The target was the WD40-like Beta Propeller Repeat from unclassified Candidatus Kentron.

Target sequence: MWHHVVTIKQADFGTFHAVWIAPDGAELLLLTRERTLCWSVREGIVLWSIQEKAGGDSISPDGRIYRDLASGLFYPVLGSHGGQQLRTHPSGGSIHVPDEQGPVTVTDPAGATHSLSRTLSRTPSHQDCSDDWRPGDWRVATFSESGDHILIAGPRSLAVYTSLQNDKA

Starting minibinder sequence: MKRLRIRVDGEPSPPLSRLSDQEVARLMALVRGEAGDLIRDIFERAFSDYEAEVVSVSDDEIEINLHRKRR

Folding the sequences together gives this model.
């Protein structure tokens, strides 16, 4: 069962240019127009942020790699170029992103399909389609490498869903 | 996808600009396959003055150390 964890909108940080989700789904690296920031999915807080332009020296010319040359860290980010997206779950489920307007959906191993939405609701709604996505916007959707999280992102918002239960209450 | 941590002689290094962005992207794609020897070969082609060692593979990152070759 996939349930919503967080939605982050551009109104909070400006237009989104790129995003990375950690293999276990616990962290996001988010490149916005004026800031790069690290968001803890587990804690629901910003762990750190720095002011830098998304089109500066830190991102590769093809937009695929964020480079923190001072620390020697390189992140394979997703963005308008698409990037490497994991659309098939290790257990047999899959993500479908429609070519036209419509919700991103996930199919579980048993074949049941569920719509995902980027709403602020804590529970995904089947009536919410496309969220803030507009024709011409880039959109990415991926499992985390562990398969426990789904990231859906575009230039105006992103959302994270998890299949994990038992967060802190 | 794991992030890549590169050090030079054990320290973070600003001179990593010698590695092209496409080479870094290929390294990150290959990292999922745990192809340490191939990663080393790519780094040694791009950094002919250095030898590459895969130091560790963790849940969220792969660490590579570049050692300057002896004269």
């Amino acid at each position: 069962m996939w349930h919503h964890v967080v939605t982050i909108k551009q109104a909070d940080f400006g237009t989104f240019h790129a995003v990375w989700i950690a293999p276990d789904g616990a962290e996001l690296l988010l490149l916005t127009r004026e800031r790069t920031l690290c968001w803890s999915v587990r804690e629901g807080i910003v762990l750190w942020s720095i002011q830098e332009k998304a089109g500066g020296d830190s991102i590769s010319p093809d937009g695929r790699i964020y480079r923190d040359l001072a620390s020697g860290l390189f992140y394979p980010v997703l963005g308008s170029h698409g990037g490497q997206q994991l659309r098939t779950h290790p257990s047999g489920g899959s993500i479908h992103v429609p070519d036209e307007q419509g919700p991103v959906t996930v199919t579980d191993p048993a074949g049941a399909t569920h719509s995902l939405s980027r709403t602020l609701s804590r529970t995904p709604s089947h009536q919410d389609c496309s969220d803030d996505w507009r024709p011409g916007d880039w959109r990415v959707a991926t499992f985390s490498e562990s398969g426990d999280h789904i990231l859906i992102a575009g230039p105006r918002s992103l959302a994270v869903y998890t299949s994990l239960q038992n967060d802190k209450a | 996808m794991k992030r890549l941590r590169i050090r030079v002689d054990g320290e973070p290094s600003p001179p990593l600009s010698r590695l092209s962005d496409q080479e870094v992207a290929r390294l990150m794609a290959l990292v999922r396959g745990e192809a340490g020897d191939l990663i080393r070969d790519i780094f040694e082609r791009a950094f002919s003055d250095y030898e590459a060692e895969v130091v560790s593979v963790s849940d969220d990152e792969i660490e590579i150390n570049l050692h300057r070759k002896r004269r």

All structures and binding outcomes reported here were computed, and none was measured in an experiment.

## Mutant 1: D21W and D59P

In the starting binder, D21 in helix 1 lay against target S60 and P61 and formed a salt bridge with R67, while binder loop residue D59 grazed target P23 and E145. Together, D21W and D59P were predicted to improve binding greatly. W21 lost the salt bridge but spread across target I59, S60, P61, I65 and R67, and P59 only brushed target P23. Burial of the broad indole ring was the likelier source of the gain, although neither replacement was tested alone. This mutant became the template, the design on which further replacements were made.

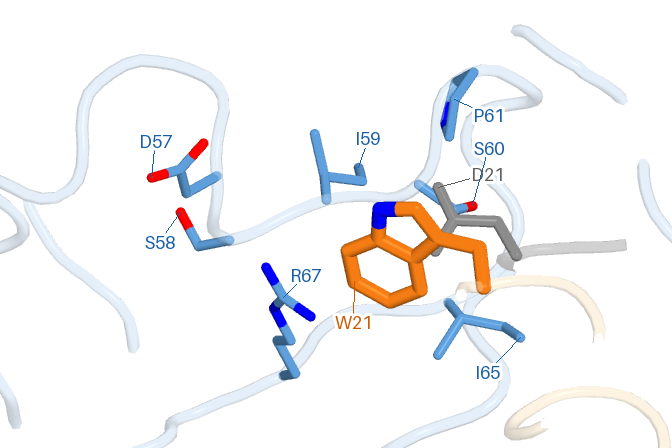
D21W is shown with the old side chain in gray, the new one in orange, and target residues including I59, S60, P61, I65 and R67 in blue. Here and below, any dashes link polar atoms that lie close in one sampled model; the text follows the consensus of the predictions, so the two can differ.

## Mutant 2: L19K

L19K placed a charge at a binder loop position that had only marginal contact with target R67. The mutant ranked lower than the template and was discarded. K19 made no lasting target contact. Elsewhere, new hydrogen bonds formed, but binder L4, V24 and M28 lost packing against target F74, I65 and Y75, respectively. The leucine may have helped to position the binder's nonpolar face.

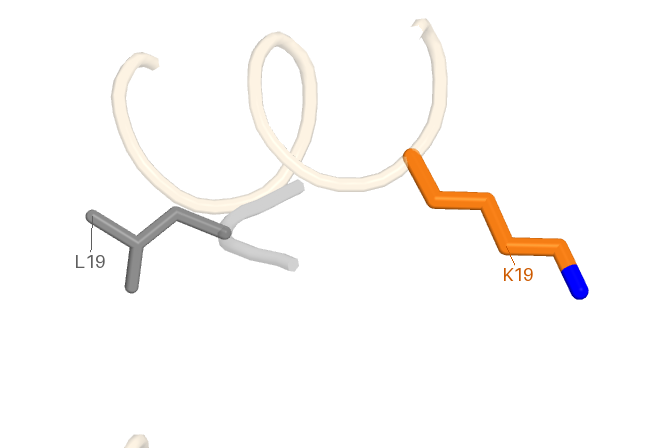
L19K is shown with the old binder overlaid on the new pose and no target residue near enough to draw.

## Mutant 3: L4N

Binder L4, in strand 1, met target F74 through both a backbone hydrogen bond and packing. With L4N, computed binding went down, and the template was retained. Asparagine preserved the backbone pairing but not the packing, and binder L16 also lost its hold on target F74. A small polar amide was probably a poor neighbor for this aromatic ring.

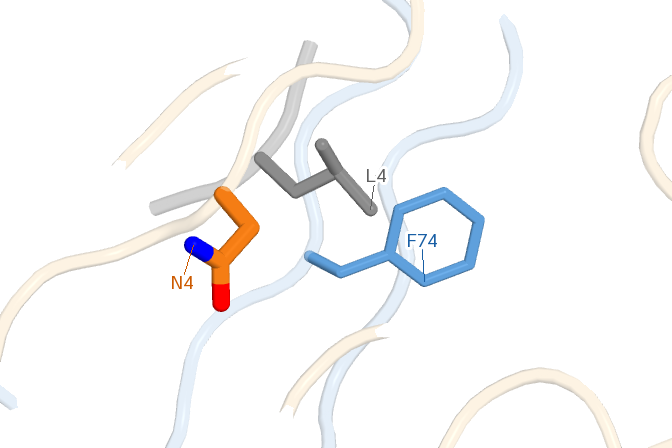
L4N is shown beside target F74.

## Mutant 4: M1L

M1L altered the binder's N-terminal residue, whose backbone was hydrogen-bonded to target W20. Computed binding was essentially unchanged, and the template kept its methionine. L1 retained the hydrogen bond and added contact with target L86. A bond made through the backbone would plausibly tolerate an exchange between similar nonpolar side chains.

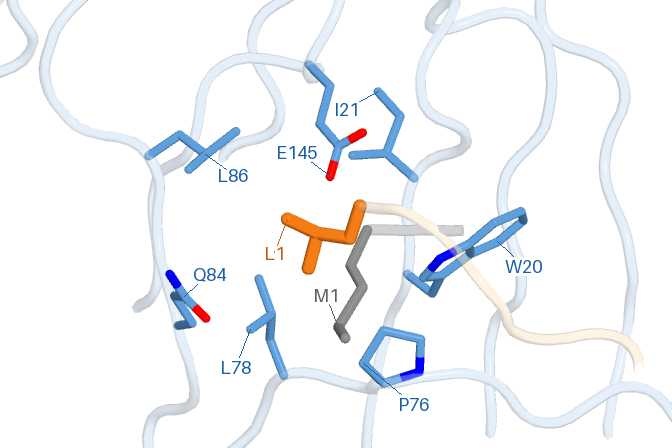
M1L is shown among target residues including W20, P76, Q84 and L86.

## Mutant 5: A25L

Binder A25, in helix 1, only just reached target I65. Enlarging it through A25L was predicted to destabilize the complex, so alanine was kept. Leucine packed against target I65, with no other change in contacts to explain the decline. One possibility was that the helix sat too close to the target to accept extra bulk without strain.

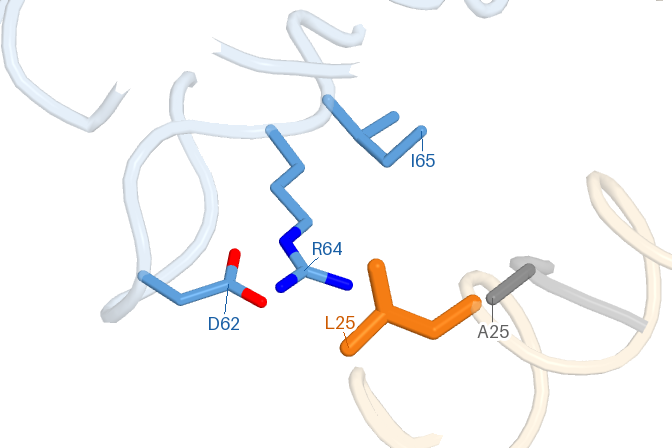
A25L is shown with target D62, R64 and I65.

## Mutant 6: L16E

L16E replaced a binder loop leucine that rested on target F74. The replacement was expected to hurt binding and was not adopted. E16 left the ring and made only glancing contact with target R67 and L69, while binder W21 gained contact with F74. The carboxylate probably favored solvent, removing part of the nonpolar cover at this site.

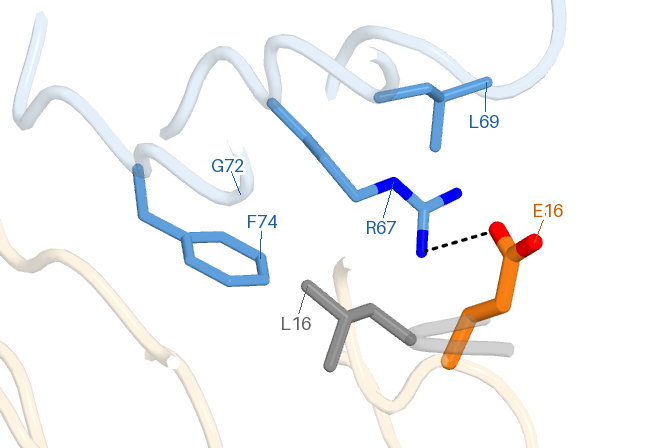
L16E is shown with target R67, L69, G72 and F74.

## Mutant 7: R3E

Binder R3, in strand 1, lay along target W20, L73 and Y75 and formed a salt bridge with E27. The charge reversal R3E was predicted to impair binding, and the template stood. E3 still touched target W20 and Y75 but lost L73 and the salt bridge. Glutamate apparently lacked both the reach to span this patch and the positive charge to pair with its acidic edge.

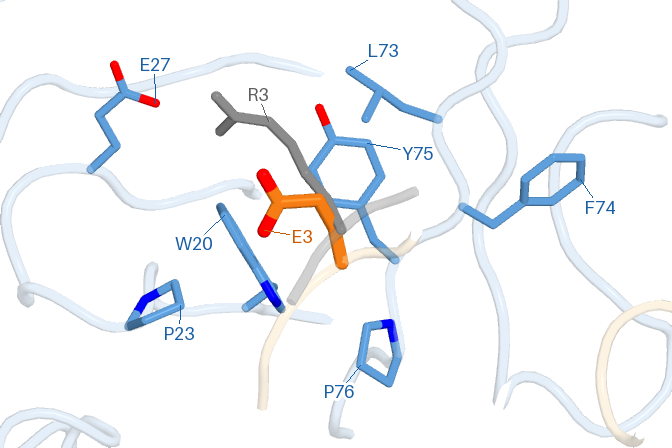
R3E is shown with target residues including W20, E27, L73 and Y75.

## Mutant 8: V24P and A25I

V24P and A25I changed neighbors in binder helix 1, where V24 contacted target I65 and F74 and A25 skimmed I65. Computed binding went down sharply, and neither replacement was kept. P24 held on to target F74 but lost I65, while I25 pressed against target S60, D62 and I65. Proline, which lacks a backbone amide hydrogen, may have disturbed the helix, and added bulk at position 25 had already been unfavorable. Their separate shares were not resolved.

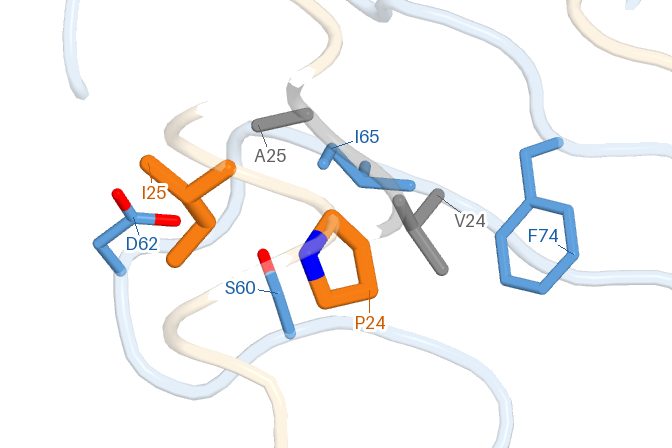
V24P and A25I are shown with target S60, D62, I65 and F74.

## Mutant 9: I62V

I62V shortened a side chain in binder strand 3 that had no persistent contact with the target. It was predicted to stabilize the complex and joined D21W and D59P in the template. V62 likewise stayed clear of the target, but binder R5 gained a hydrogen bond to the backbone of target S71. Direct contacts did not explain the gain; altered packing within the binder may have let strand 1 settle more favorably.

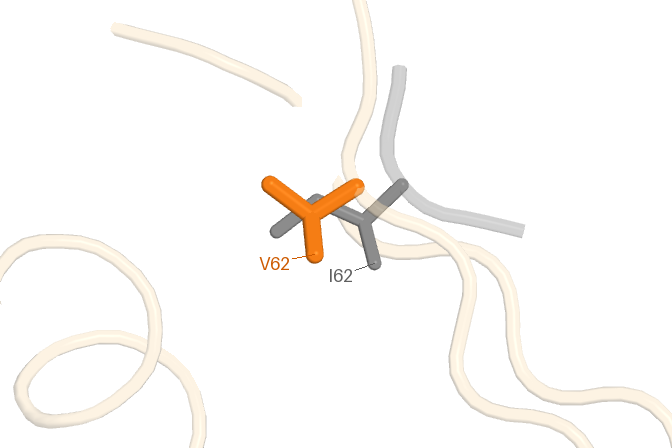
I62V is shown with no target residue close enough to be drawn.

## Mutant 10: I6R and S17N

Binder I6, in strand 1, paired with the backbone of target G72 and packed against F74, while loop residue S17 lightly touched target R67 and L69. The mutant carrying I6R and S17N ranked lower than the new template and was dropped. R6 kept the backbone bond but lost target F74, and N17 only brushed target R67. Loss of nonpolar packing on the ring was a plausible cause, though S17N could have contributed.

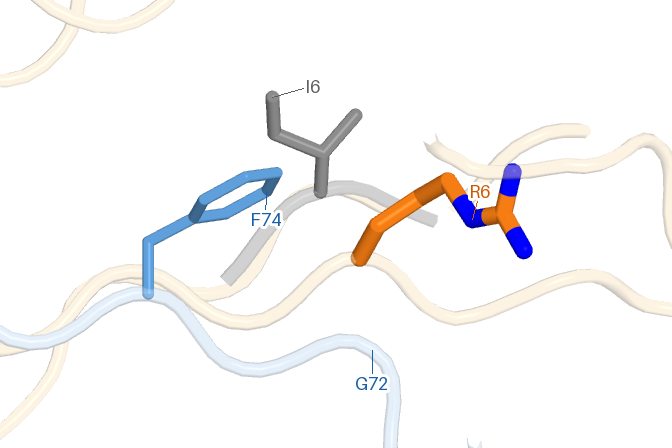
I6R is shown with target G72 and F74.

## Mutant 11: L19F and A25Y

L19F and A25Y introduced aromatic rings at binder loop and helix positions that had faint contact with target R67 and I65, respectively. The pair was predicted to impair binding severely, leaving the template unchanged. F19 remained peripheral, whereas Y25 lay against target S60, D62 and I65 and hydrogen-bonded to D62. A larger residue at position 25 again accompanied a poorer result despite added contacts, consistent with crowding, although an effect of L19F was not excluded.

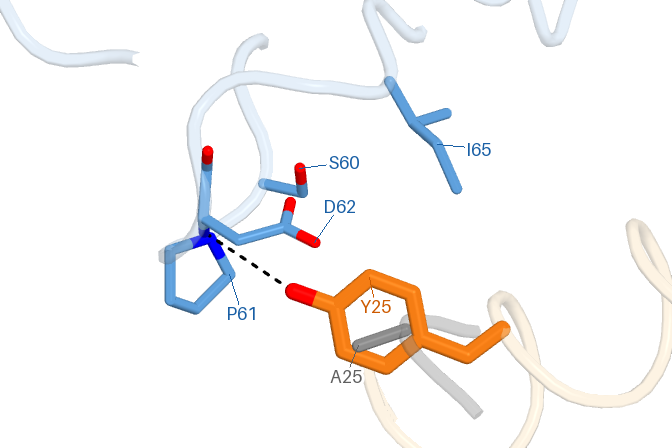
A25Y is shown with target S60, P61, D62 and I65.

## Mutant 12: R3I and L16F

R3I removed the binder arginine that spanned target W20, L73 and Y75 and paired with E27, and L16F replaced the leucine lying on target G72 and F74. The mutant ranked far lower and was set aside. I3 kept the nonpolar contacts without the salt bridge, and F16 had no stable contact with the target. Both losses probably mattered, with the rigid phenyl ring perhaps unable to fit where leucine had.

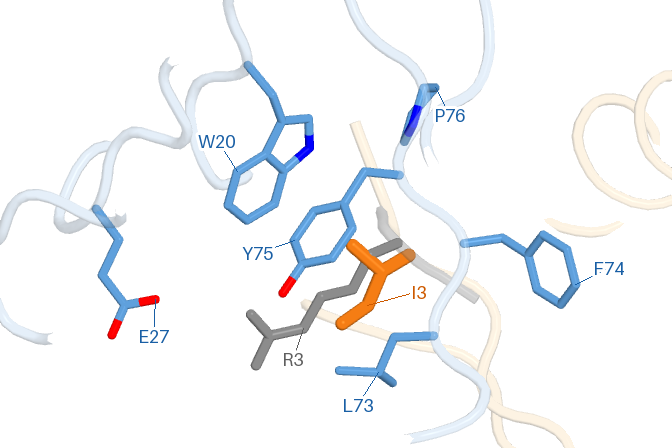
R3I is shown with target residues including W20, E27, L73 and Y75.

## Mutant 13: M28L and D60Y

Binder M28, in helix 1, reached target I65, F74, Y75 and P76. Binder loop residue D60 rested on target A22 and P23, near the like charge of D24. Combining M28L with D60Y was expected to hurt binding, and the template was retained. L28 lost target F74 and Y75, while Y60 contacted target A22, D24 and E27. Branched leucine may have lacked methionine's reach, but the two effects were not separated.

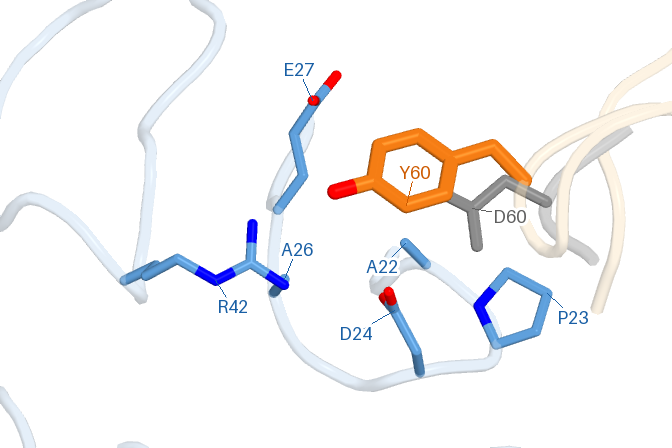
D60Y is shown with target residues including A22, P23, D24 and E27.

## Mutant 14: R32K and D60H

R32K changed a binder helix 1 residue that grazed target Q84, and D60H replaced the aspartate beside target A22, P23 and D24. The mutant ranked about level with the template and was not carried forward. K32 stayed marginal, while H60 touched target A22 and E27 and hydrogen-bonded to D24. Trading a like-charge approach for a hydrogen bond brought no evident benefit, perhaps because water weakened both interactions.

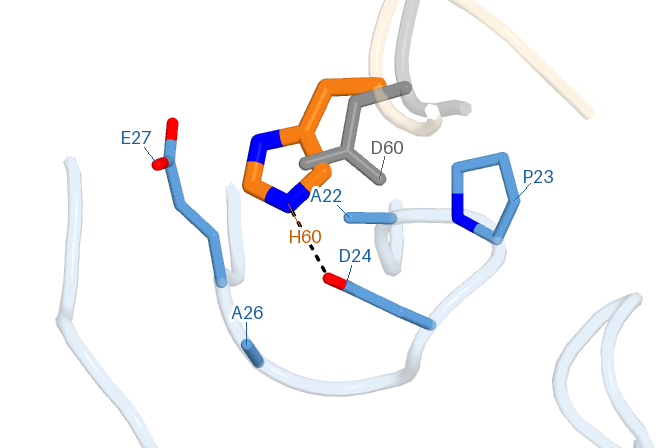
D60H is shown with target A22, P23, D24, A26 and E27.

## Mutant 15: R3Y

R3Y put an aromatic ring in place of the binder arginine that engaged target W20, L73, Y75 and E27. It was predicted to destabilize the complex, so arginine stayed. Y3 packed against target W20, L73 and Y75 but could not form the salt bridge. Binder M1 also shifted its contacts, and R5 lost its bond to target S71. Packing alone thus appeared insufficient at position 3.

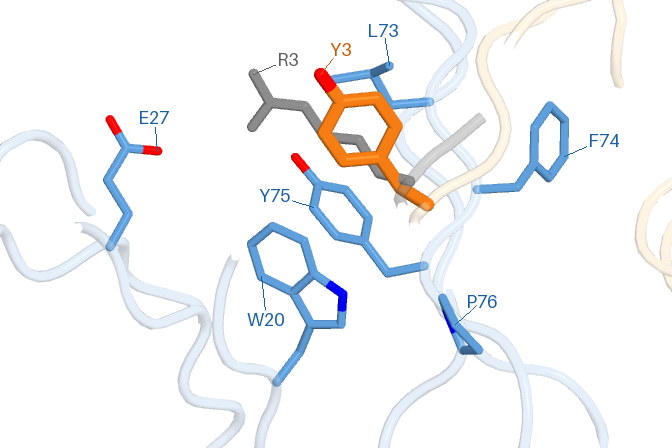
R3Y is shown among target residues including W20, E27, L73 and Y75.

## Mutant 16: K2E and R3N

K2E and R3N removed adjacent positive charges from the binder: K2 had touched target P23, and R3 had linked target W20, L73 and Y75 with E27. Computed binding went down steeply, and both replacements were rejected. E2 lay against target P23 and E145, while N3 retained target W20 and Y75 but lost L73 and the salt bridge. The loss of arginine was probably compounded by placing a carboxylate near target E145, although neither change was isolated.

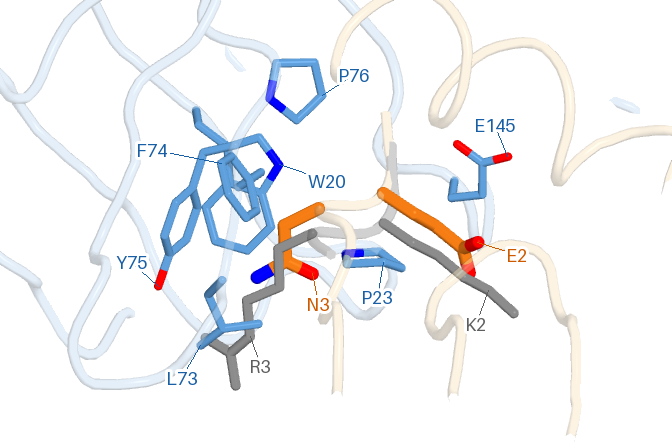
K2E and R3N are shown with target residues including W20, P23, L73, Y75 and E145.

## Mutant 17: D60A

D60A trimmed the binder aspartate that sat on target A22 and P23 close to D24. It was predicted to leave binding much the same, and the template kept D60. A60 made only light contact with target W20, A22 and P23. Either reduced packing offset the relief of charge repulsion, or this side chain contributed little.

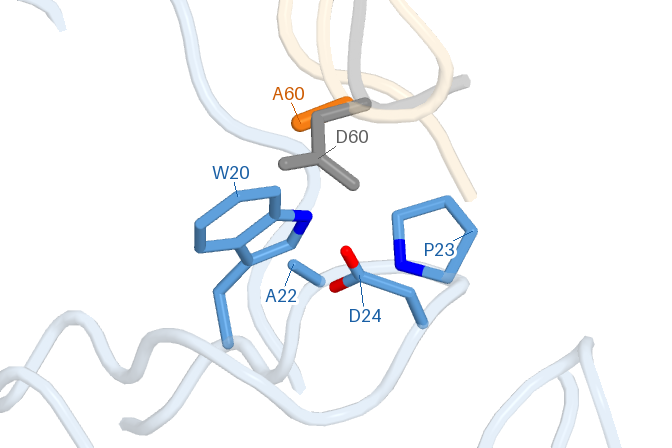
D60A is shown with target W20, A22, P23 and D24.

## Mutant 18: L16Q and D60E

L16Q and D60E altered binder loop residues that contacted target G72 and F74, and target A22 and P23, respectively. The pair was expected to hurt binding substantially and was not adopted. Q16 lost both partners and merely skimmed target L69, while E60 sat loosely near target W20, A22 and P23. Given the results for L16E and D60A, loss of the leucine was the more likely cause, though this was not tested directly.

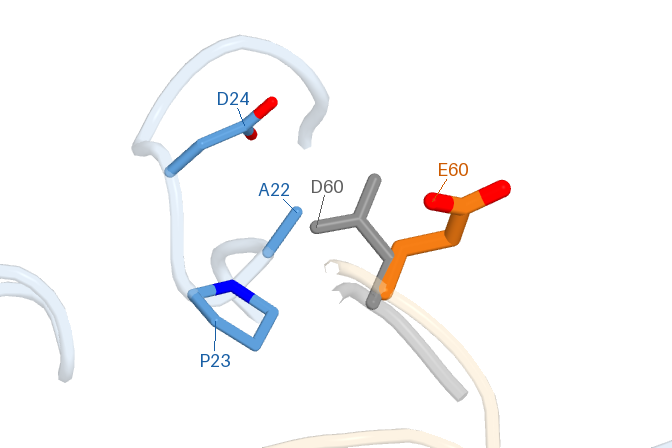
D60E is shown with target A22, P23 and D24.

## Mutant 19: L16F and R32K

Binder L16 packed against target G72 and F74, and binder R32 scarcely reached target Q84. With L16F and R32K, the mutant ranked far lower, and the template stood. F16 kept target G72 but lost F74, while K32 formed a hydrogen bond to target Q84. Because R32K had appeared in a neutral pair, and both L16F mutants lost this contact with the ring, a poor fit of phenylalanine was the more plausible explanation.

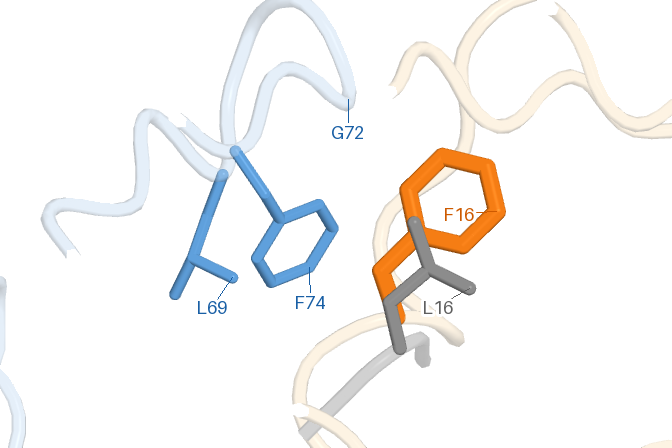
L16F is shown with target L69, G72 and F74.

## Final design

The best design was mutant 9, which carried D21W, D59P and I62V. It ranked far higher than the starting binder, and its interface was predicted with confidence.

Final sequence: MKRLRIRVDGEPSPPLSRLSWQEVARLMALVRGEAGDLIRDIFERAFSDYEAEVVSVSPDEVEINLHRKRR

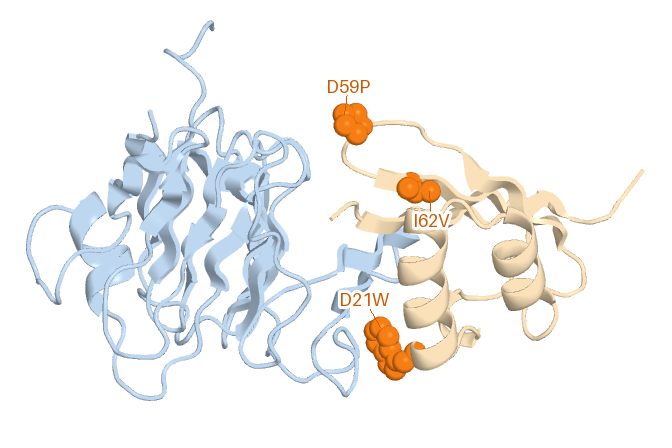
The final complex is shown with the target in pale blue, the binder in pale orange, and the side chains that differ from the start as orange spheres.

## What the predictions favored

The predictions favored a binder that paired strand 1 with the target backbone, L4 to target F74 and I6 to target G72, and surrounded the F74 ring with nonpolar side chains. Binder I6, L16, V24 and M28 supplied that cover, and leucine was preferred to asparagine at position 4. Shape appeared to matter too, since mutants with charged, polar or aromatic residues in place of L16 all ranked lower.

At binder position 3, arginine was favored, as the only residue tried that both lay across target W20, L73 and Y75 and formed a salt bridge with E27. At binder position 21, tryptophan covered target S58 through P61, I65 and R67, although its predicted benefit was seen only together with D59P.

The predictions argued against bulk at binder position 25, lysine at 19 and, less certainly, proline at 24 and leucine at 28. Binder position 1 tolerated leucine and position 60 tolerated alanine, and the R32K and D60H pair was also neutral. Away from the interface, valine was preferred to isoleucine at binder position 62, suggesting that the binder's own packing also influenced computed binding.